# Substitutions in a minibinder against a HigA family antidote

The target is the addiction module HigA family antidote from Methylobacterium brachiatum, or possibly one domain of it.

Target sequence: MSITYQLENPGHPGGFVRRNILEARNLTVMAAASLLGVTRQALSDFLNEKTALTAELALRIETVFGCSMETLMELQTRFEIANARKHQAEIQSELAAAPRVQEPVDRPEPIVKRAYAIG

Starting binder sequence: GKNYFPLNYLLTKKMSEKDKVKVLEFIIKELKKAKDKGDKERINDLMIIFKEAVKGVSPKERDKFIKKAEKVLQ

Co-folded model of the target and the binder:
Amino acid sequence: MSITYQLENPGHPGGFVRRNILEARNLTVMAAASLLGVTRQALSDFLNEKTALTAELALRIETVFGCSMETLMELQTRFEIANARKHQAEIQSELAAAPRVQEPVDRPEPIVKRAYAIG
Amino acid sequence: GKNYFPLNYLLTKKMSEKDKVKVLEFIIKELKKAKDKGDKERINDLMIIFKEAVKGVSPKERDKFIKKAEKVLQ
């Protein structure tokens, strides 16, 4: 799909489900949790964006409410990527200062052991 | 309320192409409202729904609606 609009700050799928499934249908968290076969607390934590979407919860939402699990998992992934990117400079600085893994340049032992029998 | 129609009909249910087109027209209308209000969260939600909805229509209809959405969001 080639659309020029880009999500500037992708939101957590919990907010998307809350707004576009629960609120759109006037469902309480308790009623939705009962339909999904999960505890009210587990669903509440997800809808309030305190916990990540799991594939199993995504499948339950698809089964009961019709929103594609693939769409929901893509939202989770985009959210995680965006969050990781917010800390990119910090991670890059940390890794630039970290000790390097010792390469076999000094040849402390033959690479054959590391040549990986798997191929 | 009663306007849960786009999400339910497009993501899981079998719909005729005519019904899918109606949902896309509704999404375009809602995009215009959200753009006018500066409601970025609503725009993002609508584009998520739009992306799934266009998968269900012919390439000709898909191209038409993509152009409409782009024009609204300019």

Nothing here is measured in the laboratory: all structures and all changes in binding are computed predictions.

## The binder's loop and second helix

The first variant substitutes N to S at position 8 of the binder, and predicted affinity is about the same. In the binder's loop, N8 makes a hydrogen bond to target R25, whereas the shorter serine has no lasting contact. That bond appears dispensable, and the starting design remains the incumbent, the best design so far and the basis for the next variant.

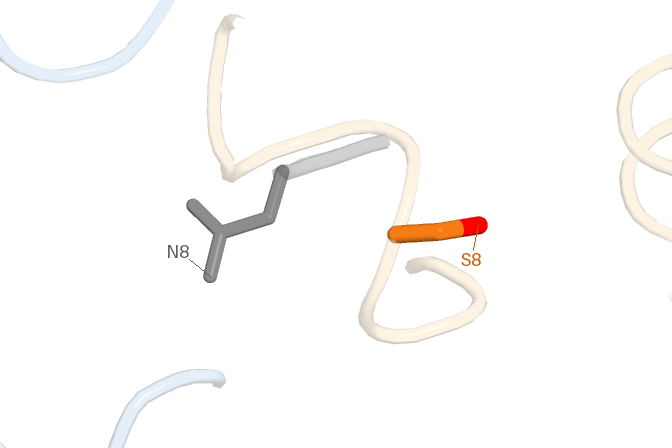
N to S at position 8, with the old binder overlaid on the new pose, the old side chain gray and the new one orange; target residues, blue in close-ups, are too distant to be drawn here. Throughout, dashed lines are the polar contacts of just the one model drawn; some don't hold up in repeat predictions, and the text doesn't count them.

With N to E at position 8, predicted affinity again holds steady. Glutamate rests against target R25 and replaces the hydrogen bond with a salt bridge, but binder Y4 loses its contact with the same arginine. The gain and loss may offset each other, and the substitution is not kept.

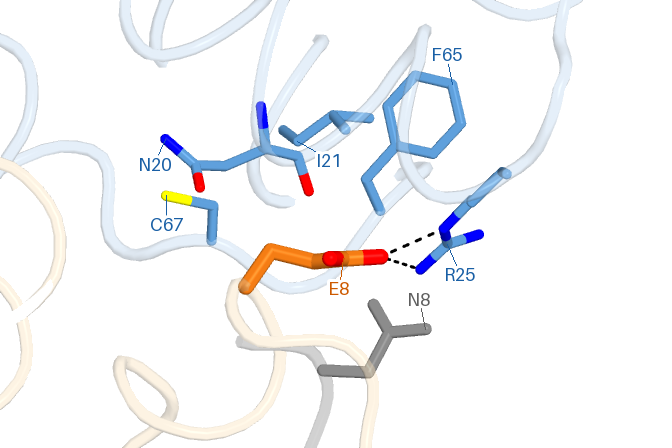
N to E at position 8, with target N20, I21, R25, F65 and C67.

Substituting F to Y at position 50, in the binder's second helix, leaves predicted affinity level with the incumbent's. Phenylalanine lies against target I3, while the more polar tyrosine finds no stable partner. The hydrogen bond from binder N44 to target Y5 also disappears. The contacts do not explain why these losses cost so little, and F50 is retained.

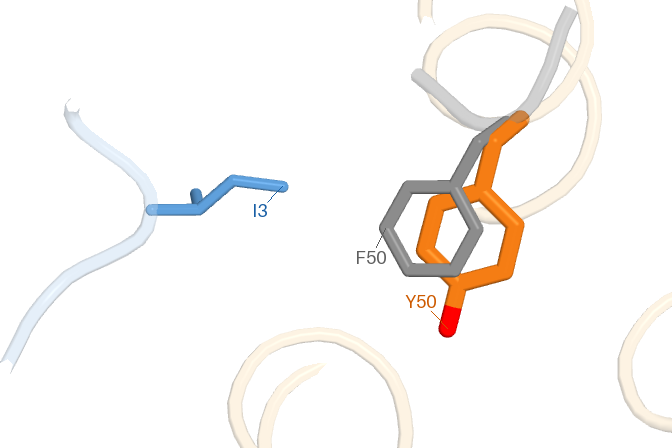
F to Y at position 50, with target I3.

Predicted affinity falls with I to S at position 49, in the same helix. Isoleucine sits against the ring of target F16, which the small, polar serine only grazes. The binder shifts: its E70 meets target M1, its Y4 leaves target A24 and R25, and its N8 no longer bonds to R25. Hydrophobic bulk at position 49 probably helps seat the helix, and I49 stays.

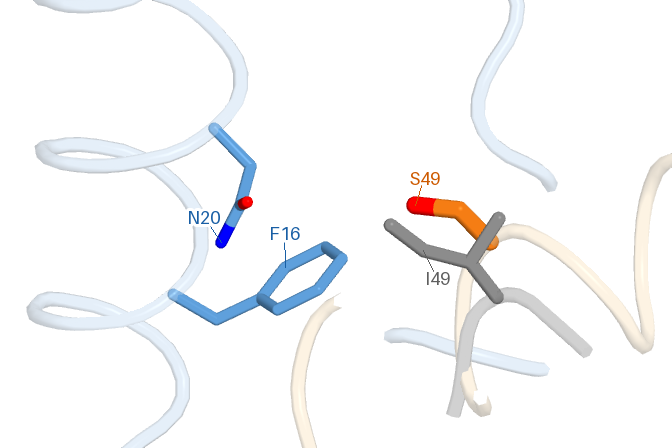
I to S at position 49, with target F16 and N20.

In the loop, T to N at position 12 makes little difference to predicted affinity. Threonine just brushes target G66, while asparagine forms a backbone-to-backbone hydrogen bond with it, and binder Y4 loses contact with target R25. Because the new bond involves no side chain, it likely reflects a small adjustment of the loop. The incumbent stands.

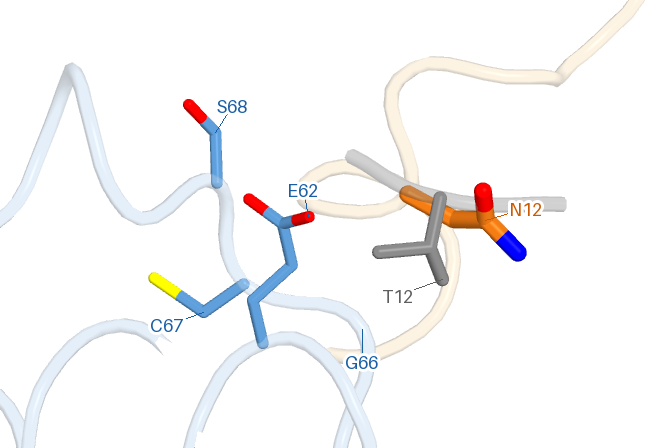
T to N at position 12, with target E62, G66, C67 and S68.

## Charged positions on the binder's helices

For K to Y at position 40, in the second helix, predicted affinity is essentially unchanged. The lysine's salt bridge to target E8 is lost, and the neutral tyrosine makes no persistent contact. The pose moves, separating binder N44 from target Y5 and L7 and breaking the bond between binder N8 and target R25. These interactions seem to contribute little on balance, and the variant is set aside.

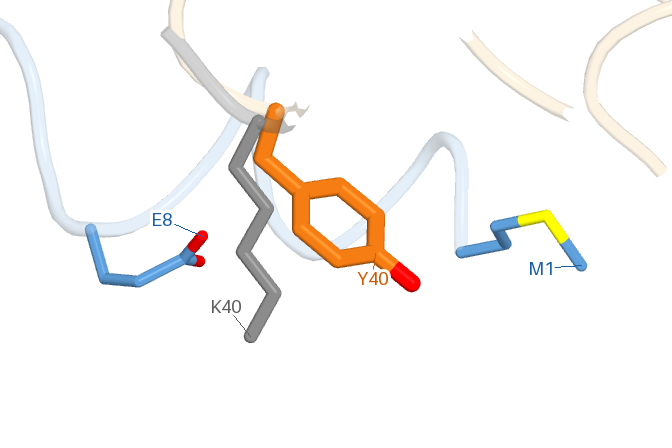
K to Y at position 40, with target M1 and E8.

The neighboring substitution, E to Q at position 41, also gives comparable predicted affinity. Glutamate both leans on target R19 and forms a salt bridge with it; glutamine, similar in shape but uncharged, keeps only the packing. Binder Y4 loses target R25, and binder N44 loses its bond to target Y5. The charge at position 41 appears optional, though removing it does not displace the incumbent.

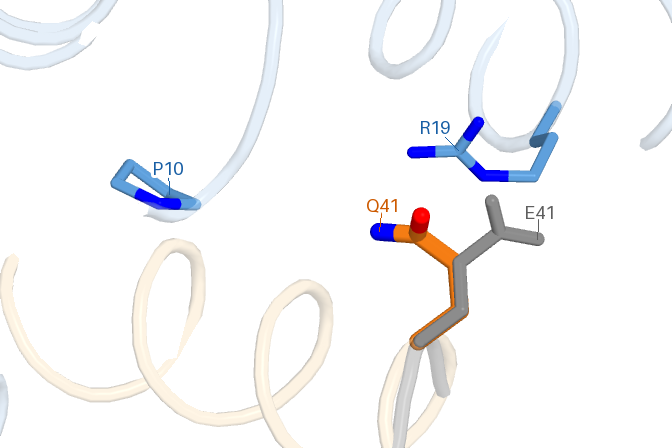
E to Q at position 41, with target P10 and R19.

Farther along the helix, E to S at position 52 leaves predicted affinity where it was. Serine preserves the glutamate's hydrogen bond to target T71 but not its packing against that residue. Binder R42 gains a hydrogen bond to target N20, while binder Y4 comes away from target A24 and R25. A small polar group seems adequate in this background, but the substitution is not adopted.

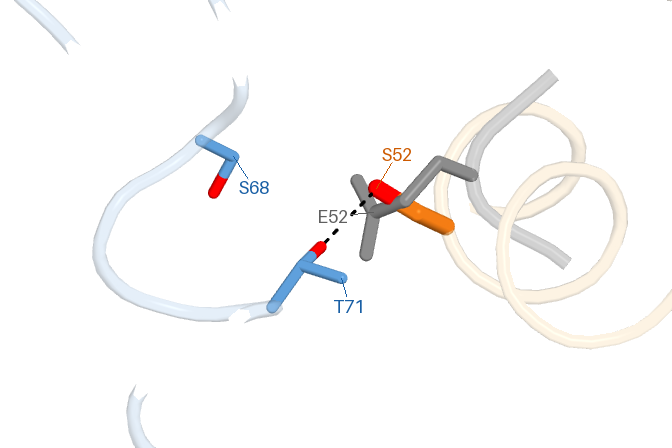
E to S at position 52, with target S68 and T71.

With E to L at position 52, predicted affinity is lower. Leucine still touches target T71 but has no side-chain group that can bond to its hydroxyl. The binder also moves, losing the contacts of its Y4 with target A24 and R25 and the bond from its N44 to target Y5. The comparison with serine suggests that polar contact matters here, and E52 remains.

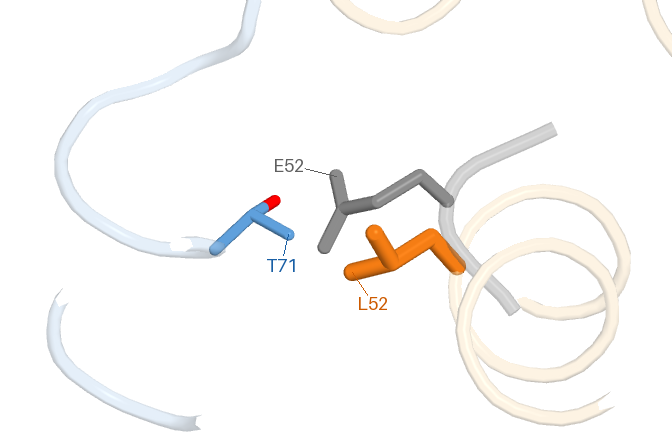
E to L at position 52, with target T71.

Predicted affinity is little affected by K to S at position 40. Serine gives up the salt bridge to target E8 without a replacement. Binder L11 moves from target C67 to F65, binder N8 loses its bond to target R25, and binder E52 no longer packs against target T71. As with tyrosine, the salt bridge looks expendable, and the starting design is still the incumbent.

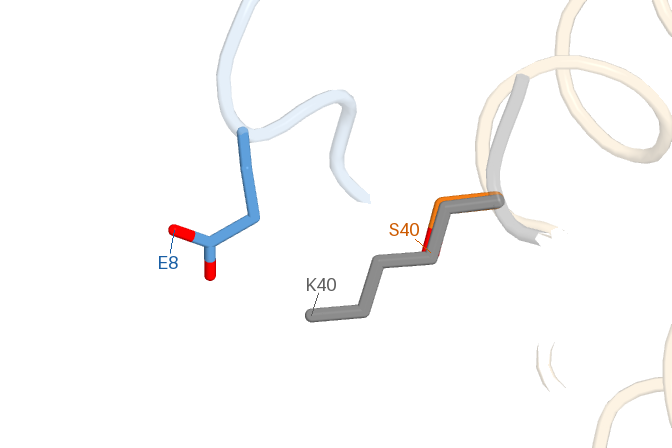
K to S at position 40, with target E8.

The variant with E to Y at position 41 has lower predicted affinity and is discarded. Tyrosine retains neither the salt bridge nor the packing with target R19. Packing is also lost between binder Y4 and target A24, and between binder E52 and target T71. Since neutral glutamine is tolerated, a poor fit of the bulky ring is a likelier cause than the missing charge.

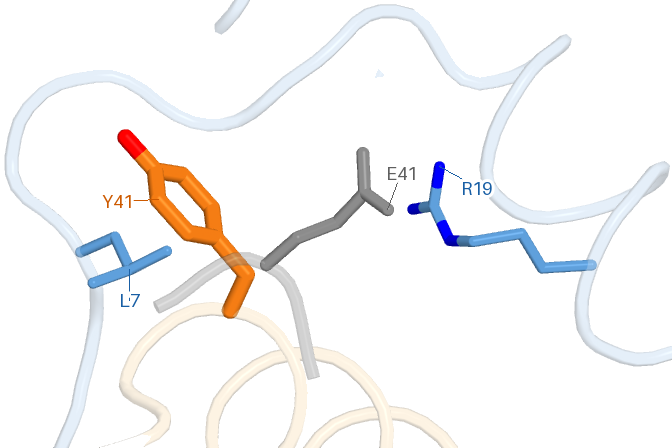
E to Y at position 41, with target L7 and R19.

Substituting K to R at position 51, still in the second helix, produces no clear change in predicted affinity. Lysine only skims target M1, whereas arginine settles against it and forms a salt bridge with target E74. The arginine's positive charge also lies near target R78, and binder Y4 and N8 lose their contacts with target R25. These effects may cancel, and K51 is kept.

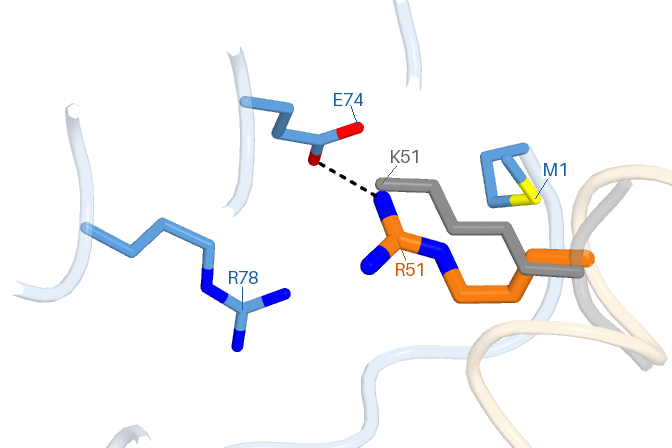
K to R at position 51, with target M1, E74 and R78.

In the third helix, E to T at position 70 roughly matches the incumbent's predicted affinity and is not carried forward. Glutamate makes only glancing contact with target S2, I3 and T4, and the shorter threonine makes none that persists. Binder R42 gains a bond to target N20 as binder Y4 leaves target A24 and R25. Position 70 appears peripheral.

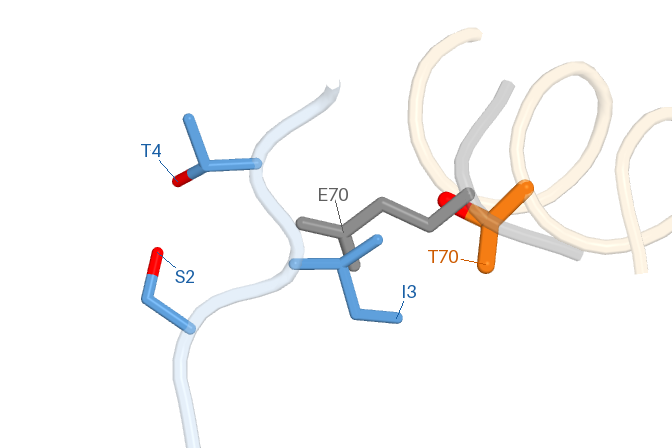
E to T at position 70, with target S2, I3 and T4.

## The target's G66–S68 loop and F16–I21 surface

With L to S at position 11, in the binder's loop, predicted affinity rises. Leucine lies against target C67, whereas serine makes only faint contact with target G66. The adjacent binder L10 now engages target I21 and C67, although binder E52 loses its packing against target T71. The smaller residue may let the loop present L10 to this hydrophobic surface. This variant becomes the incumbent.

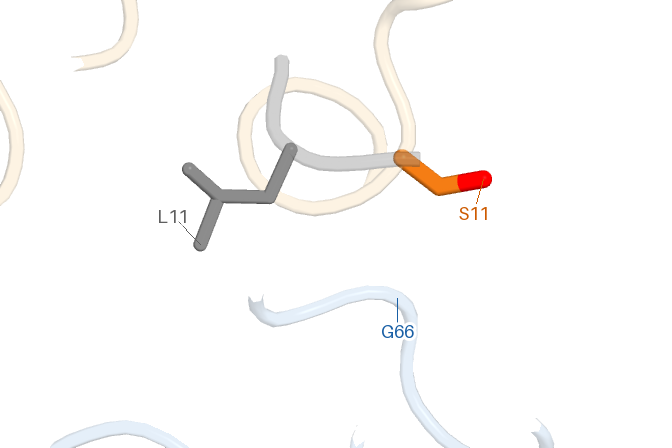
L to S at position 11, with target G66 and the old binder overlaid on the new pose.

On the S11 background, E to V at position 41 leaves predicted affinity about level. Valine cannot form the salt bridge but stays against target R19. Together with the glutamine and tyrosine variants, this suggests that contact with the arginine counts for more than pairing with its charge. The incumbent keeps E41.

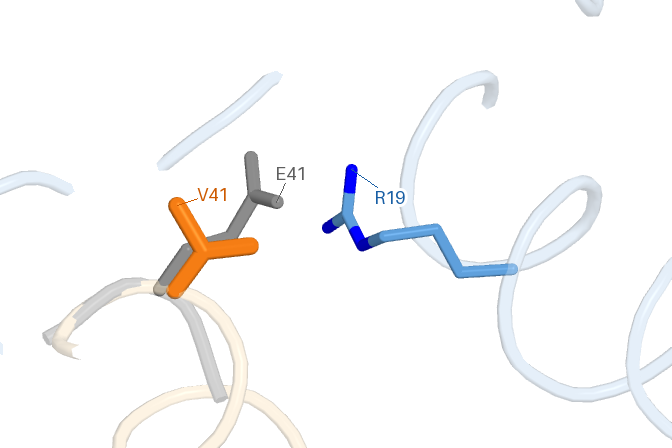
E to V at position 41, with target R19.

Predicted affinity is higher with L to F at position 10. Leucine contacts target I21 and C67 and makes a backbone hydrogen bond with C67. Phenylalanine gives up that bond but spreads across target F16, I21, G66 and C67. Binder E52 also gains packing against target C67 and S68 and a hydrogen bond to the S68 backbone. The broad ring plausibly fills the space between the target's helix and loop more fully. F10 joins S11 in the new incumbent.

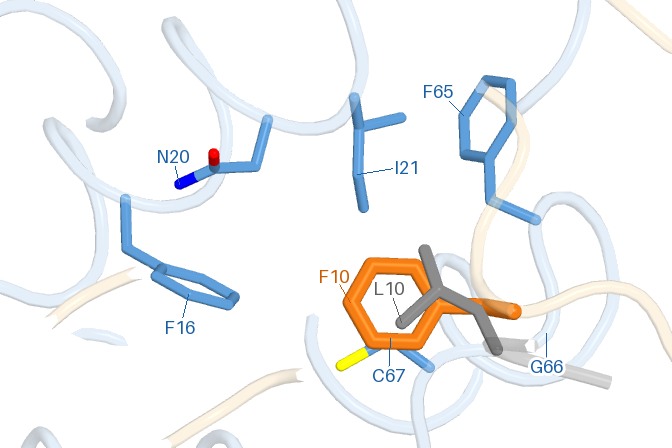
L to F at position 10, with target F16, N20, I21, F65, G66 and C67.

When E to D at position 52 is introduced into this design, predicted affinity falls. Aspartate keeps hydrogen bonds to target S68 and T71 but loses the bond to the S68 backbone and the packing against target C67 and S68. Binder K51 is no longer close to the like-charged target R78, yet any relief is evidently insufficient. As the charge at position 52 is unchanged, glutamate's extra reach probably matters in this background, and E52 is retained.

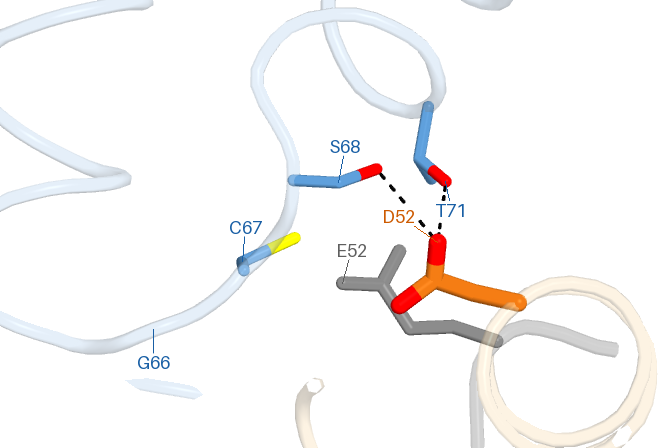
E to D at position 52, with target G66, C67, S68 and T71.

## The interface as a whole

The best design combines L to S at position 11 with L to F at position 10. Its predicted affinity is far higher than that of the starting design, and its interface is modelled with confidence.

Final binder sequence: GKNYFPLNYFSTKKMSEKDKVKVLEFIIKELKKAKDKGDKERINDLMIIFKEAVKGVSPKERDKFIKKAEKVLQ

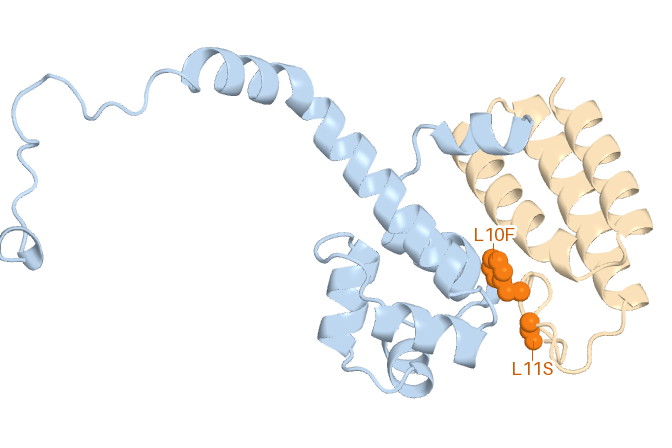
The whole final complex, with the target pale blue, the binder pale orange and the side chains that differ from the start, F10 and S11, as orange spheres.

The predictions favor hydrophobic coverage of target F16, I21 and C67. The binder's loop supplies it through an aromatic residue at position 10, apparently helped by a small neighbor at position 11. The second helix meets target F16 through I48 and I49, while binder D45 also touches that ring and makes polar contacts with target R19 and N20. Binder M47 and F50 lie against target I3. Positions 45, 47 and 48 are not varied, so their roles rest on the modelled structure alone.

Around this core, the predictions favor a side chain at binder position 41 that stays against target R19, as glutamate, glutamine and valine all do. Position 52 appears to need hydrogen bonding to target T71 and, once F10 and S11 are present, the length of glutamate to reach target C67 and the S68 backbone. The substitutions tried at binder positions 8, 12, 40, 50, 51 and 70 hardly alter predicted affinity, even when they add a salt bridge. The predictions disfavor a small polar residue such as serine at position 49, tyrosine at position 41, and, at position 52, either nonpolar leucine or shortening to aspartate in the final background.